# Designing a minibinder for a DUF2202 protein

A lone phenylalanine marks this site, a largely helical surface where hydrophobic side chains lie among charged ones. The target is a DUF2202 domain-containing protein from a Bacteroidota bacterium, and the binder has 87 residues. All structures and outcomes here are computed from models of the interface, and none is measured.

Target: MKQMIITAFTIAFLFSGCSEAQATGPSPDEMSGNGMDQELFLEKLATLDQEPLTAYVEEGLVFMREEEKLARDIYTAFAAKYNARVFKNITRSEQRHMDALKVLLDRYGIPDPVGTNAPGVFTDQKLQELYDALLAKGSVSLTEAYAVGKMIEEVDIADLDERSAGLDAGSDVAAVYAQLRRASENHLRAFTRMLGQ

Starting binder: MDDDDEDEEGLSPEELEELRRRRRNRSSGRILLRFFKLMLKDDSKGNSAQIMELMKKFFKNNGISEEEQKKLMREVFRSLRDDEDDD

Co-folded model of the target and the binder:
Amino acid sequence: MKQMIITAFTIAFLFSGCSEAQATGPSPDEMSGNGMDQELFLEKLATLDQEPLTAYVEEGLVFMREEEKLARDIYTAFAAKYNARVFKNITRSEQRHMDALKVLLDRYGIPDPVGTNAPGVFTDQKLQELYDALLAKGSVSLTEAYAVGKMIEEVDIADLDERSAGLDAGSDVAAVYAQLRRASENHLRAFTRMLGQ
Amino acid sequence: MDDDDEDEEGLSPEELEELRRRRRNRSSGRILLRFFKLMLKDDSKGNSAQIMELMKKFFKNNGISEEEQKKLMREVFRSLRDDEDDD
Repeated sequence: MKQMIITAFTIAFLFSGCSEAQATGPSPDEMSGNGMDQELFLEKLATLDQEPLTAYVEEGLVFMREEEKLARDIYTAFAAKYNARVFKNITRSEQRHMDALKVLLDRYGIPDPVGTNAPGVFTDQKLQELYDALLAKGSVSLTEAYAVGKMIEEVDIADLDERSAGLDAGSDVAAVYAQLRRASENHLRAFTRMLGQ
Repeated sequence: MDDDDEDEEGLSPEELEELRRRRRNRSSGRILLRFFKLMLKDDSKGNSAQIMELMKKFFKNNGISEEEQKKLMREVFRSLRDDEDDD
């Protein structure tokens, strides 16, 4: 019964989002996406030396790939449900984070845990349970959706800090985590402002 | 604390699979505990009992013993207290 309610709500939410997403041209949030800066960052990343990864760092890349997908998929759902510009803009940022992590996975020959999974579908079962709970919480109201966004960014920053500890500051992994952390700080500030905090 | 750095060399296929499973479970477990901590900290509506019940259900569904549950809960509440003492 609880799972049926969450599933039905998710399906209805996605239908609504599709209809509104087709109605307008580029928004200011899309123009702020830094597409050229991302391309230059990925070109620079490719010039960095590739060092063998410890098992801890390798596991971290796999986990971070799905952690960023969690953020993207939640914000995509809230963008569609509430038609709020902050979620649209940050969704594009989360996609760039996923793409940067994918570049690292490919550089090191690490299988991508996302594979062909649809939005809202995760290989890590605990991330799947977290996605379902956060989606339900933020679907209560726009204020709760902003609170979910704030929590996601707070957790992401803490995880990035933990996983960055001990990395060579000049390494490709450290460069990607630093970029993700800076962006997540901006996202955290945006959600905090939307909450009036 | 740093079980994540355990050496994979010399492990049988069964031992390697178990080590990698433990690493995955620790990573996702840490993230979930961070979210529960934040939900408890930001509980302006007094939903603490509901959040605690969700945590208990998560621990049970993931085969976490009552002893480990108590340890994790103590870590969550200690972390919340440390944040409050940040004056």

That phenylalanine is the target's Phe63. The binder's first helix runs across it, while the second lies by the target's Lys126. Each variant mutates the running best, initially the starting binder.

## The middle of the first helix

The first variant combines Asn25→Gln and Phe35→Ile. Asn25 hydrogen-bonds to the target's Lys126, and Phe35 nestles among its Leu130, Leu134, Met151, Ile152 and Val155. Computed binding drops sharply, and no reliable pose emerges. Isoleucine may fill that hydrophobic pocket poorly, though either mutation could be responsible.

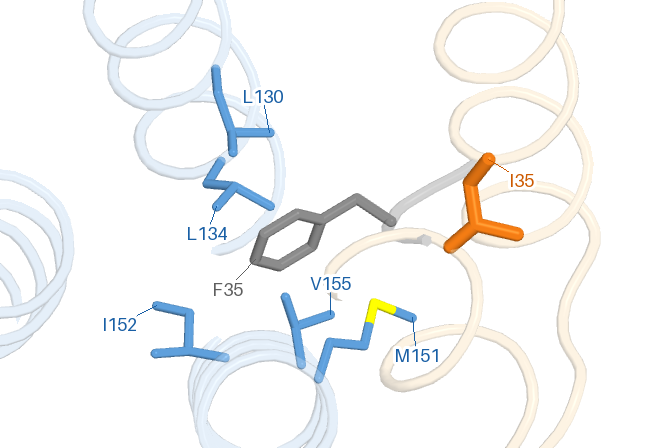
Phe35→Ile, laid onto the earlier pose near target Leu130, Leu134 and Val155, with the old side chain gray, the new one orange and target residues blue. The close-ups each come from a single predicted structure, whose polar contacts are dashed; a bond that most other predictions lack is treated as absent in the text.

Next come Ile31→Ser and Leu38→Ala. Ile31 rests on the target's Phe63, Val155 and Asp159, and Leu38 on its Met151 and Glu154. The prediction hardly moves, so the starting binder stays. Ser31 keeps Phe63 and hydrogen-bonds to Asp159, while Ala38 retains Met151. The new bond may offset the lost packing.

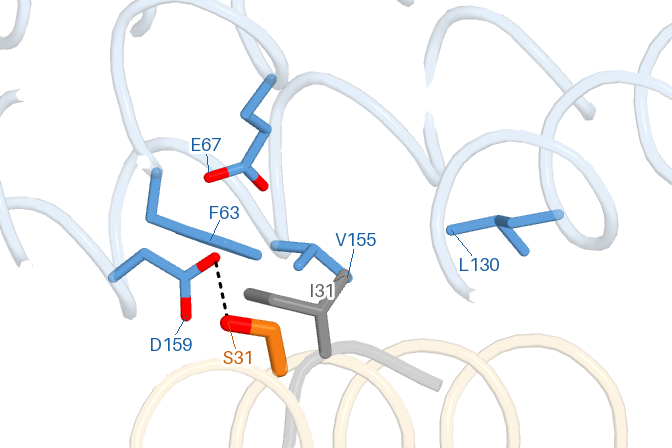
Ile31→Ser beside target Phe63, Val155 and Asp159.

## Around Phe63 and Lys126

Ile31→Lys alters the same Phe63 contact, together with Phe58→Asp, whose ring leans on the target's Lys126. This variant comes out far behind in the prediction and has no dependable pose. Lysine may be too long for position 31, or aspartate may be repelled by the target's nearby Glu129.

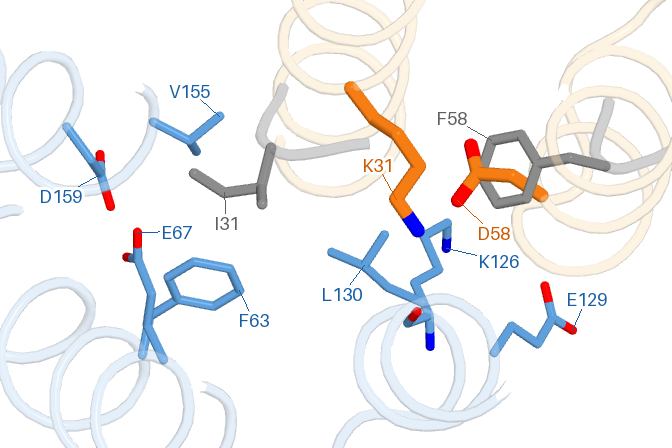
Ile31→Lys and Phe58→Asp, laid onto the earlier pose near target Phe63, Lys126, Glu129 and Asp159.

Arg24→Ser shortens a residue that only grazes the target's Glu59 and Asp124, and Phe58→Ile replaces the ring against its Lys126. Computed binding goes up, making this the running best. Ser24 remains marginal, while Ile58 meets the target's Glu129. Elsewhere, binder Phe35 reaches target Leu70 and binder Leu54 reaches target Ala133. Less bulk may let the helices settle more closely.

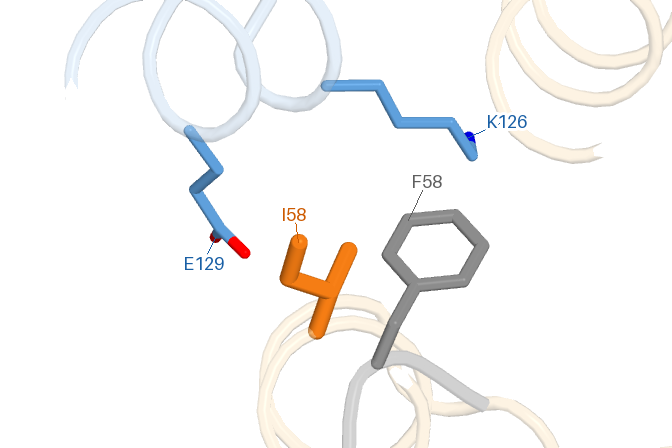
Phe58→Ile beside target Lys126 and Glu129.

Ile31→Thr, at the contact with target Phe63, Val155 and Asp159, is paired with Phe35→Tyr in the hydrophobic pocket. Predicted binding is about level, and neither is kept. Thr31 gives up Val155 but hydrogen-bonds to Asp159. Tyr35 holds the pocket apart from Leu70, suggesting that another aromatic ring fits.

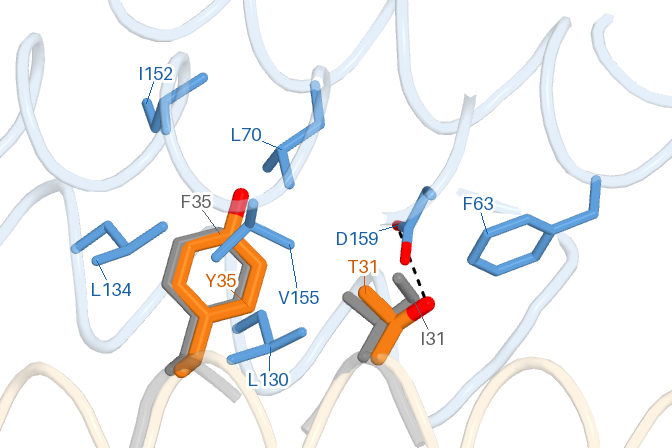
Phe35→Tyr and Ile31→Thr among target Phe63, Leu130, Val155 and Asp159.

Ile31→Gln revisits the position over Phe63, alongside Met39→Phe, where methionine touches the target's Leu134 and Met151. The variant is predicted to bind far more weakly, with no trustworthy pose. Glutamine, like lysine, may be too long here, although the rigid ring at 39 could also crowd the interface.

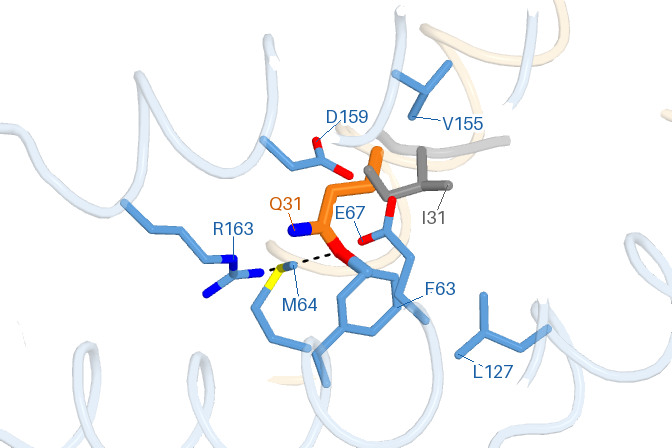
Ile31→Gln near target Phe63, Glu67 and Asp159.

Ser28→Glu changes a residue lying against the target's Phe63 and Lys126, and Ile31→Thr returns beside Phe63, Val155 and Asp159. The pair comes out ahead in the prediction and is carried forward. Glu28 keeps both contacts and forms a salt bridge with Lys126, despite approaching the target's negative Asp124. Thr31 again hydrogen-bonds to Asp159. The salt bridge is a plausible source of the gain, but neither mutation is tested alone.

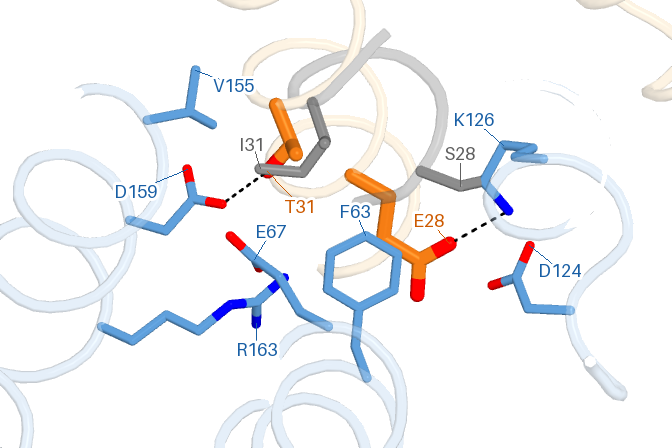
Ile31→Thr and Ser28→Glu among target Phe63, Asp124, Lys126 and Asp159.

On the second helix, Ile58→Ser accompanies Asn62→Thr. Ile58 now touches the target's Lys126, Glu129 and Leu130, and Asn62 touches its Lys126. This variant is predicted to bind more tightly and becomes the running best. Thr62 stays on Lys126, while Ser58 only brushes the target. On the first helix, binder Arg21 gains target Glu59, and binder Ser24 hydrogen-bonds to target Arg163. The local contacts do not explain the gain, which may reflect that helix shifting.

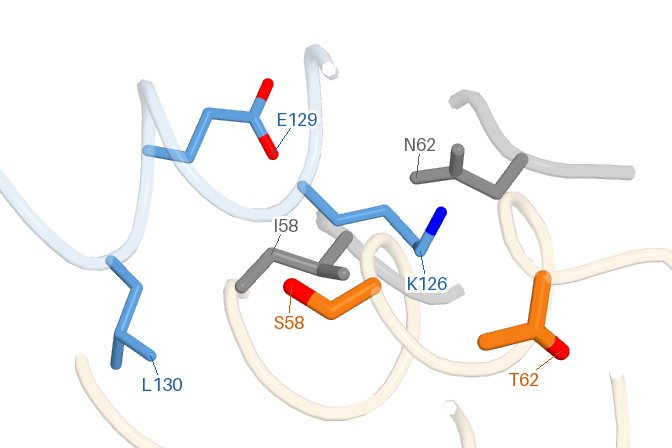
Ile58→Ser and Asn62→Thr beside target Lys126, Glu129 and Leu130.

## From the Tyr56 edge to the hydrophobic pocket

Glu17→Lys and Arg21→Gln lie early in the first helix, where Glu17 skims the target's Ala55 and Arg21 rests on its Glu59. Computed binding is essentially unchanged, and both are set aside. Lys17 makes no lasting contact, Gln21 just grazes Glu59, and binder Ser24 loses its bond to target Arg163. These peripheral contacts seem to matter little.

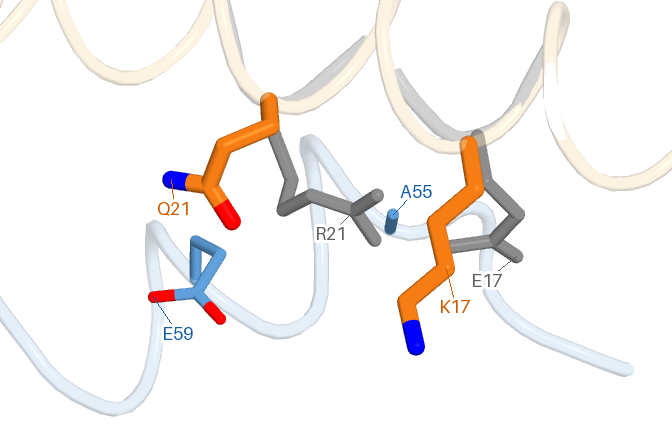
Arg21→Gln and Glu17→Lys near target Ala55 and Glu59.

Arg20→Ser trims a side chain spanning the target's Thr54, Ala55 and Tyr56, while Phe35→Lys replaces the ring among its Leu130, Leu134, Ile152 and Val155. The variant falls far behind in the prediction, its placement uncertain. Burying a charge among hydrophobic residues is costly and is the likely cause, though losing Arg20 may contribute.

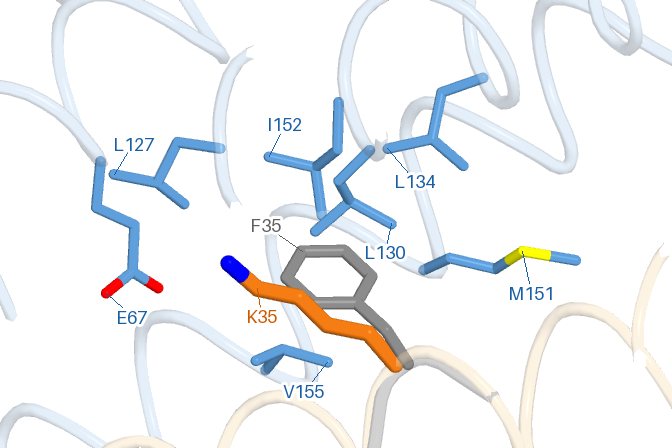
Phe35→Lys, laid onto the earlier pose among target Leu130, Leu134, Ile152 and Val155.

Arg23→His and Ser27→Trp both affect the target's Tyr56. Arg23 leans on it, and Ser27 hydrogen-bonds to it and to the target's Glu162. Computed binding goes down steeply. His23 still touches Tyr56, but Trp27 merely lies against Glu162, with both hydrogen bonds gone. A large ring is probably a poor substitute for a small hydroxyl here.

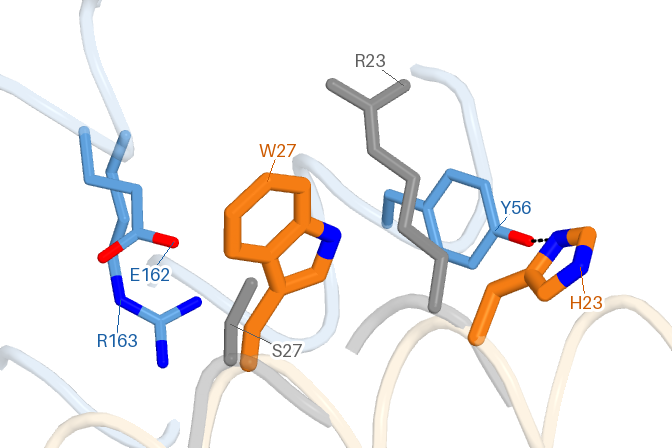
Ser27→Trp and Arg23→His near target Tyr56, Glu162 and Arg163.

## The acidic patch and its surroundings

Ser27→Ile removes that same hydroxyl, and Arg34→Val removes an arginine that lies over the target's Val155 and Ala158 and forms salt bridges with its Asp159 and Glu162. Predicted binding is much weaker, and no convincing pose is found. Neither replacement offers a polar group, which probably leaves the acids without partners.

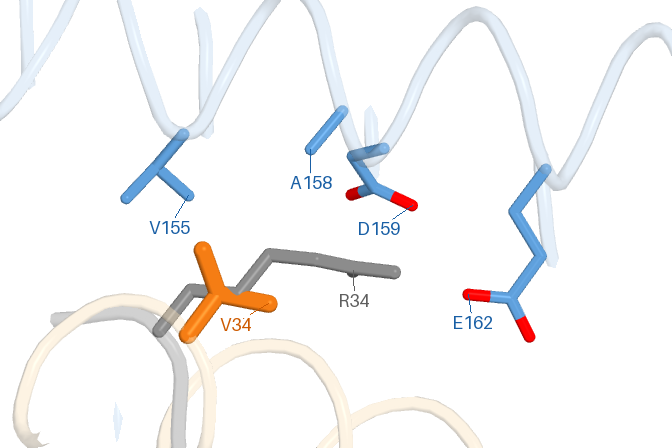
Arg34→Val beside target Val155, Ala158, Asp159 and Glu162.

Arg34→Leu tests those salt bridges again, with Asp42→Tyr. Asp42 pairs with the target's Lys137, touches its Met151 and sits near its Glu144. The prediction puts this variant far behind. Leu34 touches only Val155. Tyr42 keeps Met151 and a backbone hydrogen bond to Lys137, but loses the charge pairing. Losing salt bridges at both positions likely explains the drop.

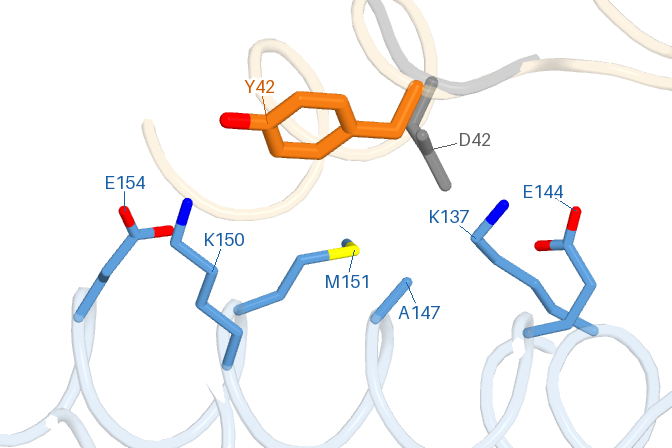
Asp42→Tyr near target Lys137, Glu144 and Met151.

Arg23→Trp changes the contact with target Tyr56, and Glu28→Leu replaces the glutamate that touches target Phe63 and pairs with Lys126. Computed binding goes down a long way. Trp23 adds the target's Glu59 and Leu28 adds its Leu127, but the salt bridge disappears. Extra packing apparently cannot replace it, although tryptophan may also disturb the Tyr56 edge.

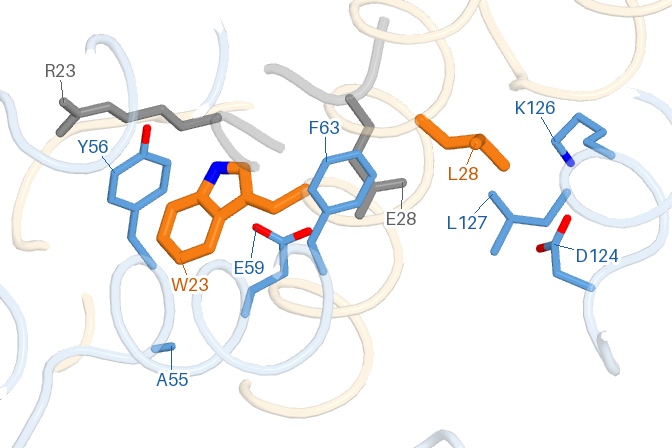
Glu28→Leu and Arg23→Trp among target Tyr56, Glu59, Phe63 and Lys126.

Arg30→Phe replaces another salt-bridge partner of the target's Glu162, while Leu54→Phe enlarges a residue resting on its Glu129. The variant is predicted to bind much more weakly. Phe30 scarcely reaches Glu162, and Phe54 gains the target's Ala133. The lost charge pair may outweigh that added contact, or the ring at 54 may displace the binder.

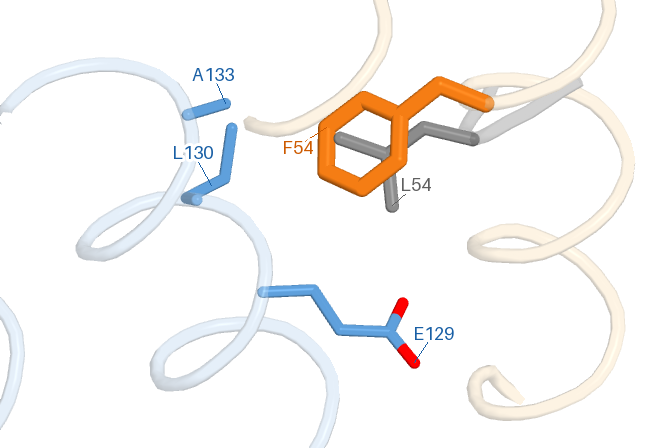
Leu54→Phe beside target Glu129, Leu130 and Ala133.

## The whole interface

The best design carries Arg24→Ser, Ser28→Glu, Ile31→Thr, Phe58→Ser and Asn62→Thr. It comes out far ahead of the start in the prediction, with a confidently modelled interface.

Final binder: MDDDDEDEEGLSPEELEELRRRRSNRSEGRTLLRFFKLMLKDDSKGNSAQIMELMKKSFKNTGISEEEQKKLMREVFRSLRDDEDDD

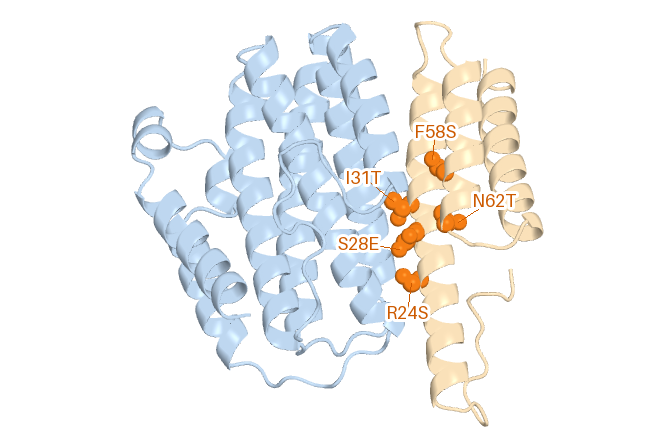
The final complex, with the target pale blue, the binder pale orange and side chains that differ from the start as orange spheres.

Because the mutations come in pairs, preferences at single positions are inferences. The predictions favor an aromatic ring, phenylalanine or tyrosine, at binder position 35, in the pocket formed by the target's Leu130, Leu134, Ile152 and Val155. Beside the target's Phe63, they favor a compact residue at 31, such as threonine, whose hydroxyl reaches Asp159.

Around this core, they favor matched charges: binder Arg30 and Arg34 for the target's Glu162 and Asp159, binder Glu28 for its Lys126, and probably binder Asp42 for its Lys137. Serine suits binder positions 24 and 27, where it hydrogen-bonds to the target, and neither 38 nor 58 appears to need bulk.

The predictions argue against isoleucine or lysine at 35, long side chains at 31, bulky or hydrophobic residues at 27, and trading any of those salt bridges for hydrophobic contact.